Biochemist: The target is a cupin from Bacillota: MKITKIDLTRELPQETDFIFSEKPVQGARLGKSGNNLYICSPRRYKLYTDASDTVSFLEGSGHFKWARGEKDFTAGDTFLVQECGEYEINGACTFIVLRD

The starting nanobody, numbered sequentially, is: EVQLVESGGGVVQPGGSLRLSCAASGFTFSSSTLFWYRQAAGIERELIAYINSKGTSGNVDSVKGRFTISRDNSENTMYLQMNSLRAEDTGLYYCAREEILSNNVFGPRRSRIHWGQGTLVTVSS

Structural biologist: Every structure and effect on binding here is predicted by computation, not measured.

Biochemist: What do the binder edits Thr33→Tyr and Lys54→Glu do?

Structural biologist: Thr33 in CDR1 hydrogen-bonds to the backbone of target Asp100. Lys54 in CDR2 rests against that aspartate, and its backbone bonds to target Arg10. The modelled interaction gets weaker, with no reliable pose. Tyrosine's bulk or glutamate's charge near the aspartate could be responsible.

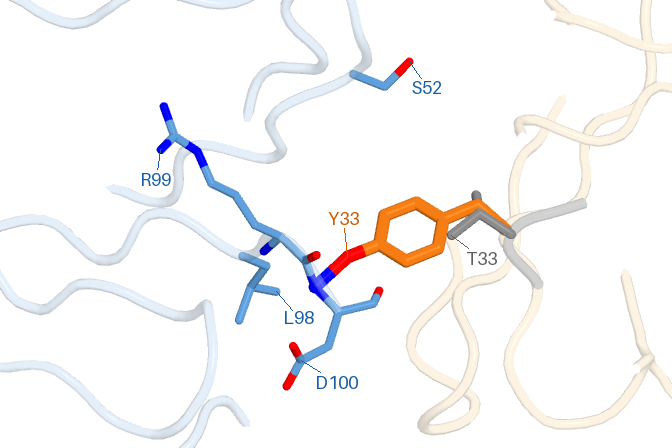
Thr33→Tyr, with the old side chain gray, the new one orange, and target Ser52, Leu98, Arg99 and Asp100 blue. The close-ups each come from a single predicted structure, whose polar contacts are dashed; only those that persist from model to model count as bonds in the text.

Biochemist: And Gly58→Ala with Asn103→Asp?

Structural biologist: Gly58 in CDR2 grazes target Ile6 and Asp7, while Asn103 in CDR3 hydrogen-bonds to target Asn35. This step weakens the modelled interaction. The binder's placement is uncertain, so contacts cannot say why.

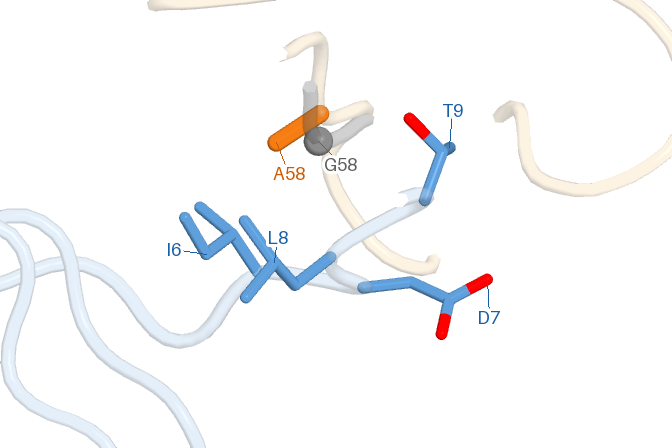
Gly58→Ala beside target Ile6, Asp7, Leu8 and Thr9.

Biochemist: What about Asn52→Thr and Thr56→Ile, both in CDR2?

Structural biologist: Asn52 lies against target Asp100, and Thr56 brushes target Leu8, Arg10 and Leu98. The modelled interaction gets stronger, making this the reference, the design that further edits build on. Ile56 packs against target Leu98. Thr52 eases away from target Asp100, which gains hydrogen bonds from binder Thr33 and Ser53. Either the packing or those bonds may help.

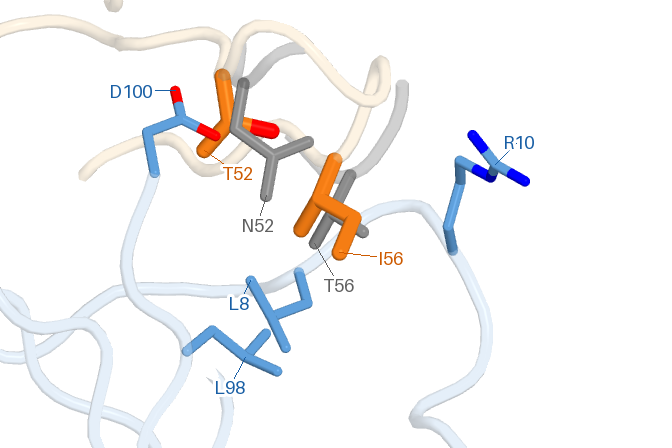
Thr56→Ile and Asn52→Thr with target Leu8, Arg10, Leu98 and Asp100.

Biochemist: How do Tyr50→Phe and Arg109→Glu fare?

Structural biologist: Tyr50 in CDR2 contacts target Ile6 and Leu80 and hydrogen-bonds to target Thr54. Arg109 in CDR3 bonds to the target backbone at Asp50, Ala51 and Asp100, and leans on target Arg99. The modelled interaction is far weaker, and no dependable pose emerges. Removing the hydroxyl and putting negative charge into an acidic region are both plausible costs.

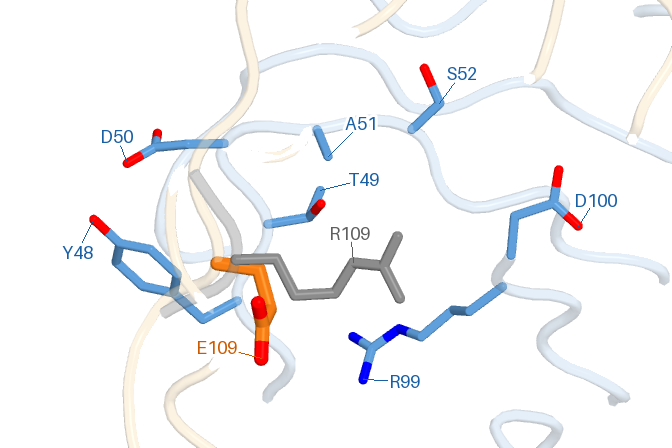
Arg109→Glu laid onto the reference's pose, near target Asp50, Ala51, Arg99 and Asp100.

Biochemist: Suppose the step is Ile56→Thr with Ser57→Thr?

Structural biologist: Ile56 touches target Leu98, and Ser57 hydrogen-bonds to target Thr9 through backbone and side chain. The result is a weaker modelled interaction. Thr57 keeps those bonds, and Thr56 meets target Leu8 and bonds to target Arg10. Binder Thr33 and Ser53 lose their new bonds, though whether that explains the drop is unclear.

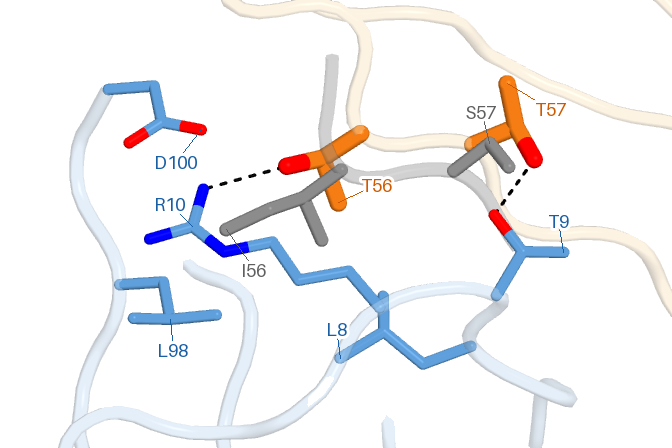
Ser57→Thr and Ile56→Thr with target Leu8, Thr9, Arg10 and Leu98.

Biochemist: And Lys54→Gly with Ile56→Thr?

Structural biologist: Lys54's backbone bonds to target Arg10, and Ile56 again sits on target Leu98. Here the modelled interaction strengthens, and this becomes the reference. Gly54 makes little contact, but Thr56 hydrogen-bonds to target Arg10 and Asp100 and nestles against target Arg10 and Thr54. Glycine may let the loop settle. Binder Thr33 and Ser53 lose the same bonds as before, so those seem dispensable.

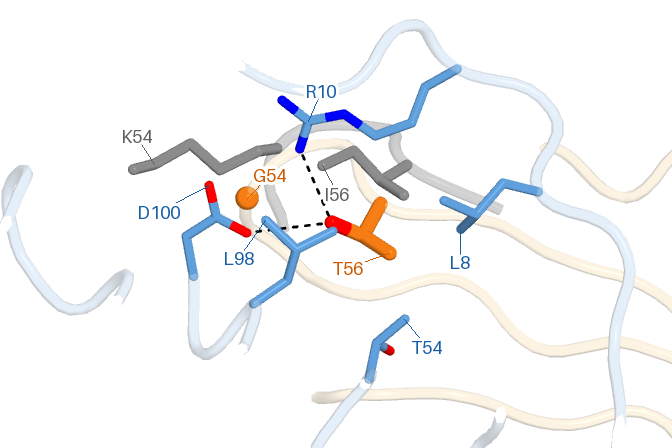
Ile56→Thr and Lys54→Gly with target Arg10, Thr54, Leu98 and Asp100.

Biochemist: What happens with Asn59→Tyr and Arg110→Tyr?

Structural biologist: Both old residues hydrogen-bond through their backbones, Asn59 in CDR2 to target Asp7 and Arg110 in CDR3 to target Asp50. The modelled interaction weakens. Tyr59 keeps its bond and reaches target Thr9, but Tyr110 finds no lasting contact. Losing a positive residue beside the aspartate may be the cost.

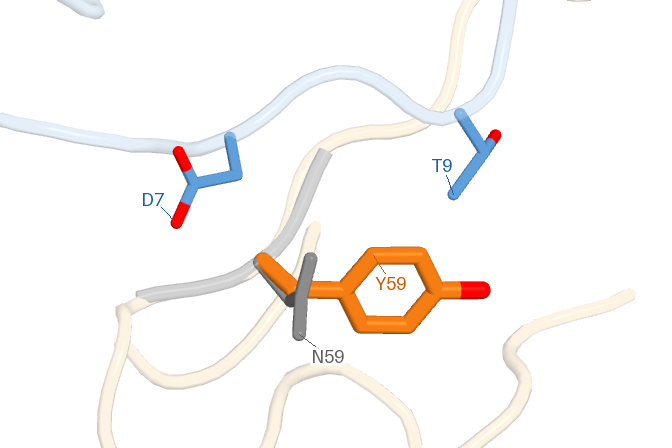
Asn59→Tyr beside target Asp7 and Thr9.

Biochemist: How about Phe35→Tyr with Ser57→Thr?

Structural biologist: Phe35 in CDR1 skims target Leu80 and Gln82, and Ser57 bonds to target Thr9. This pair makes the modelled interaction weaker, although Tyr35 adds a hydrogen bond to target Ser52 and Thr57 retains serine's bonds. Binder Thr56 slips off target Thr54, which may matter. Both steps containing Thr57 lose ground, but neither isolates it.

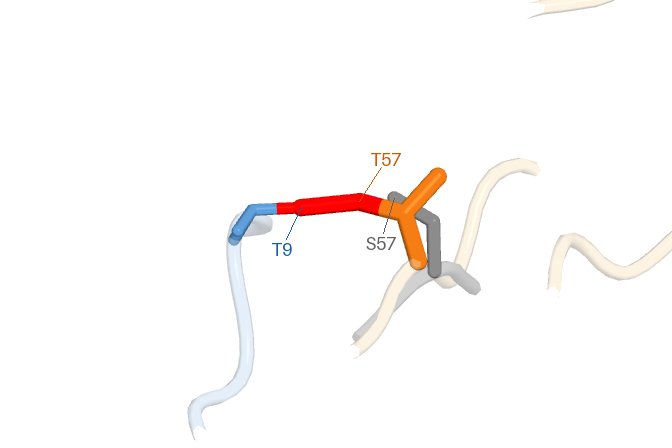
Ser57→Thr beside target Thr9.

Biochemist: And Gly54→Ala with Arg110→His?

Structural biologist: Gly54 hardly reaches target Arg10 and Asp100, while Arg110's backbone bonds to target Asp50. The modelled interaction comes out weaker. Ala54 rests on target Asp100 and His110 hydrogen-bonds to target Asp50, so the contacts offer no clear explanation.

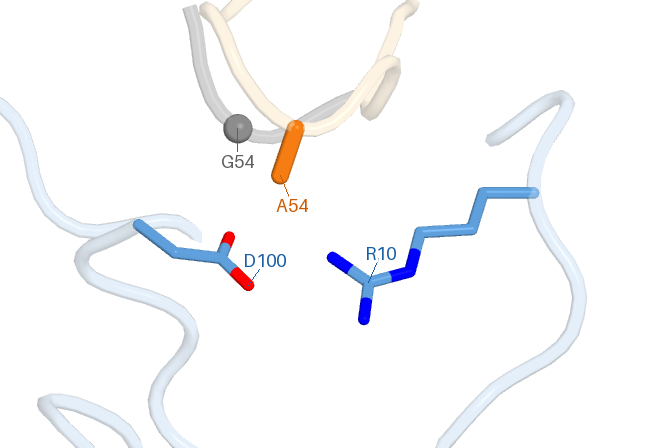
Gly54→Ala near target Arg10 and Asp100.

Biochemist: What does Ser57→Ile do alone?

Structural biologist: Ser57 holds target Thr9 through both backbone and hydroxyl. The modelled interaction grows stronger, and Ile57 joins the reference. It preserves the backbone pairing and packs against that threonine, suggesting that nonpolar contact here is worth more than the hydroxyl's bond.

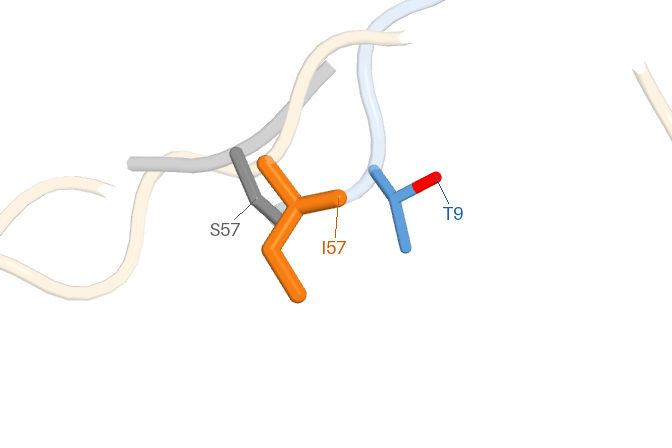
Ser57→Ile beside target Thr9.

Biochemist: Then Thr56→Ile with Ile57→Arg?

Structural biologist: Thr56 bonds to target Arg10 and touches target Thr54, while Ile57 covers target Thr9. Together the edits weaken the modelled interaction. Ile56 contacts target Arg10 and Leu98 without the hydrogen bond, and Arg57 bonds to and lies along target Thr9. Binder Thr52 also loses a bond to the backbone of target Asp100. The lost bonds may outweigh the new ones.

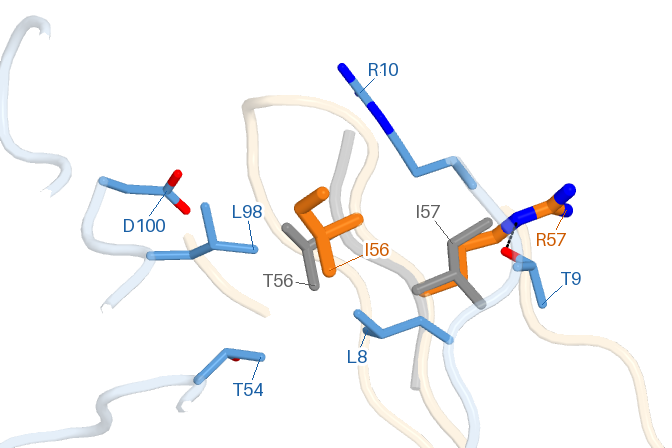
Thr56→Ile and Ile57→Arg with target Thr9, Arg10, Thr54 and Leu98.

Biochemist: What of Thr52→His and Arg109→Trp?

Structural biologist: Thr52 bonds to the backbone of target Asp100. Arg109 forms a salt bridge with target Asp53 and bonds to the target backbone at Asp50 and Ser52. The modelled interaction becomes much weaker, leaving no trustworthy pose. Tryptophan cannot make that salt bridge, and either ring might crowd the site.

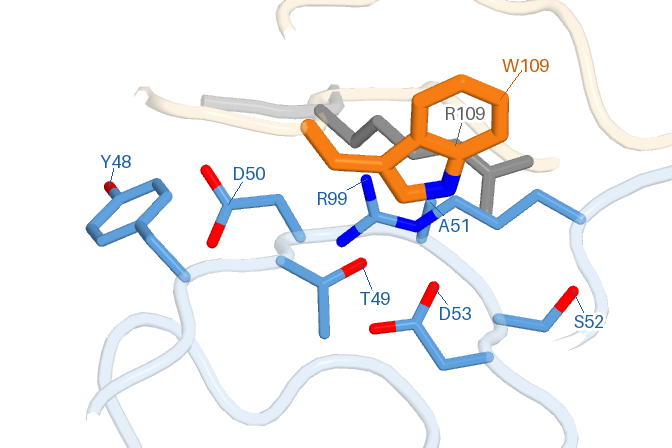
Arg109→Trp among target Asp50, Ala51, Ser52, Asp53 and Arg99.

Biochemist: And Gly54→His with Arg109→Lys?

Structural biologist: Gly54 sits at the fringe of target Arg10 and Asp100, and Arg109 has the contacts just described. The modelled interaction weakens sharply. His54 leans on target Asp100. Lys109 still bonds to the target backbone but lacks the salt bridge, and binder Thr52 loses its bond. Arginine's forked tip may matter beyond its charge, though histidine could share the blame.

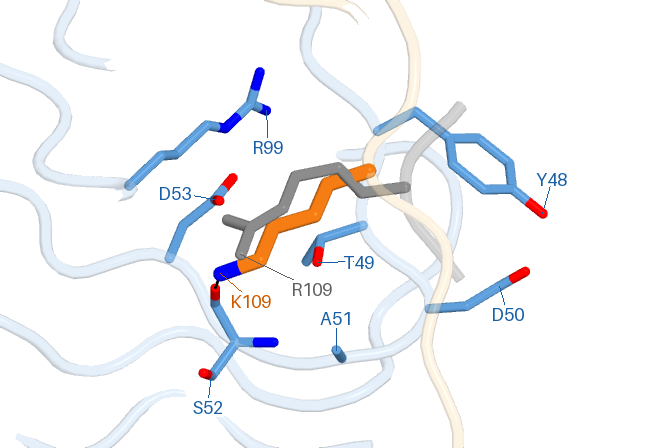
Arg109→Lys among target Tyr48, Asp50, Ser52, Asp53 and Arg99.

Biochemist: How do Thr56→Val and Val105→Pro compare with the reference?

Structural biologist: Thr56 engages target Arg10 and Thr54, while Val105 in CDR3 only grazes target Asn35. A far weaker modelled interaction follows. Val56 touches target Arg10 but has no hydroxyl to bond with it, and Pro105 makes no consistent contact. That missing bond, or proline constraining CDR3, could account for it.

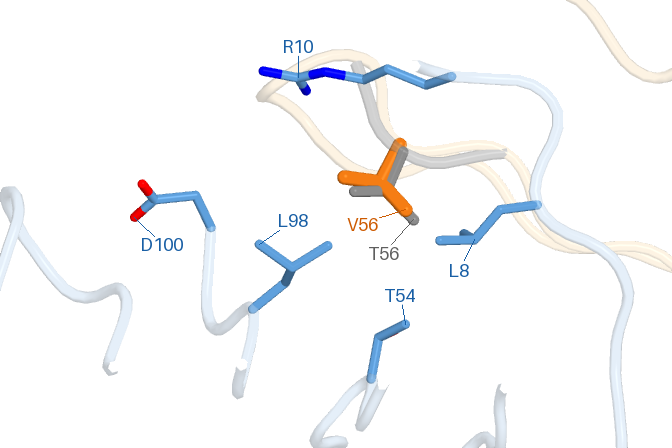
Thr56→Val near target Leu8, Arg10 and Thr54.

Biochemist: What about Tyr50→Trp with Ile100→Thr?

Structural biologist: Tyr50 sits against target Ile6 and Leu80 and bonds to target Thr54. Ile100 in CDR3 just brushes target Ala51. The modelled interaction gets much weaker, and the binder cannot be placed reliably. Like phenylalanine, tryptophan lacks the hydroxyl, hinting that tyrosine fits specifically, though neither replacement occurs alone.

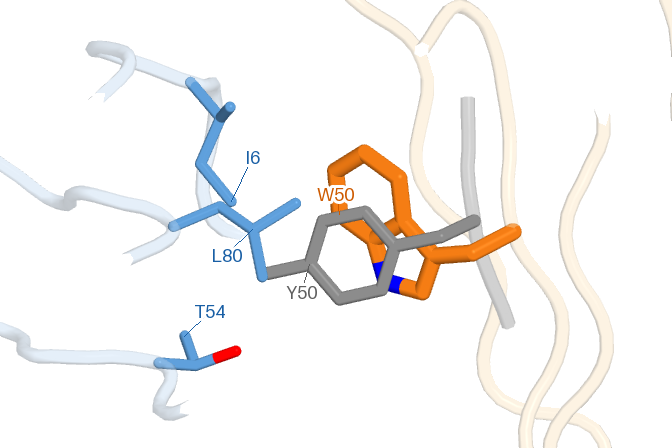
Tyr50→Trp with target Ile6, Thr54 and Leu80.

Biochemist: And Ser53→Glu with Thr56→Asp?

Structural biologist: Ser53 lightly contacts target Asp100, and Thr56 bonds to target Arg10. These CDR2 edits greatly weaken the modelled interaction, with no convincing pose. The added carboxylates may repel target Asp100.

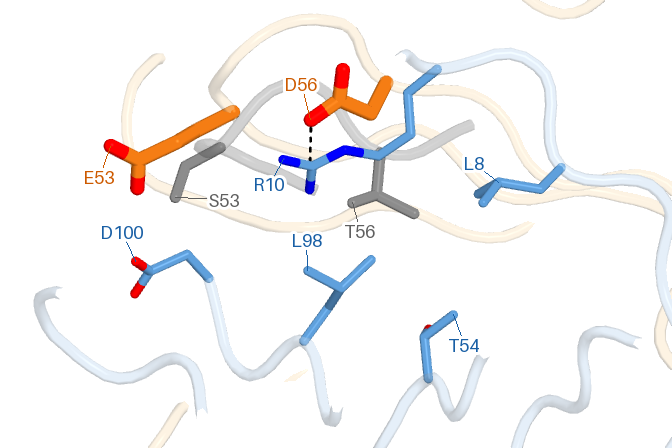
Thr56→Asp and Ser53→Glu with target Arg10, Thr54 and Asp100.

Biochemist: Which design ranks highest overall?

Structural biologist: The one carrying Asn52→Thr, Lys54→Gly and Ser57→Ile: EVQLVESGGGVVQPGGSLRLSCAASGFTFSSSTLFWYRQAAGIERELIAYITSGGTIGNVDSVKGRFTISRDNSENTMYLQMNSLRAEDTGLYYCAREEILSNNVFGPRRSRIHWGQGTLVTVSS

Its modelled interaction is far stronger than the starting design's, and its interface is predicted with confidence.

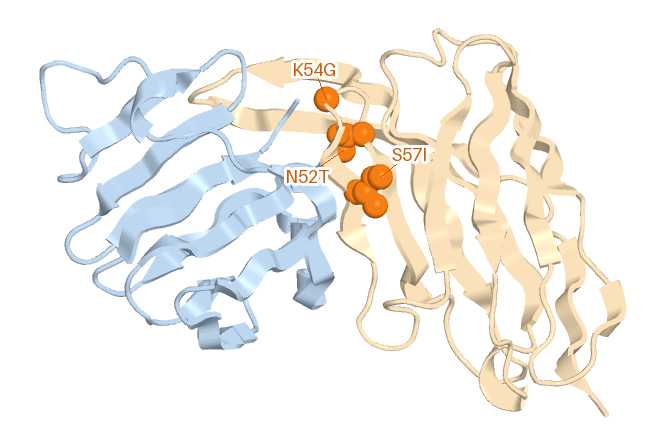
The final complex, with the target pale blue, the binder pale orange and side chains that differ from the start as orange spheres.

Biochemist: So what does this target want from a binder?

Structural biologist: The predictions favor a CDR2 whose backbone at positions 57 and 59 pairs with the target's strand at Thr9 and Asp7. Nonpolar Ile57 is the only edit supported in isolation. Around it, they favor small, hydrogen-bonding threonines at binder positions 52 and 56, glycine at 54, and tyrosine's ring and hydroxyl at 50.

In CDR3, they favor Arg109 reaching target Asp53 and Arg110 beside target Asp50. Binder Glu98 bonds to target Ser52, and framework Tyr37 and Lys64 meet target Gln82 and Asp7, though no step tests these.

On the evidence of paired edits, the predictions disfavor replacing binder Tyr50 or Arg109, and placing acidic or bulky side chains near target Asp100.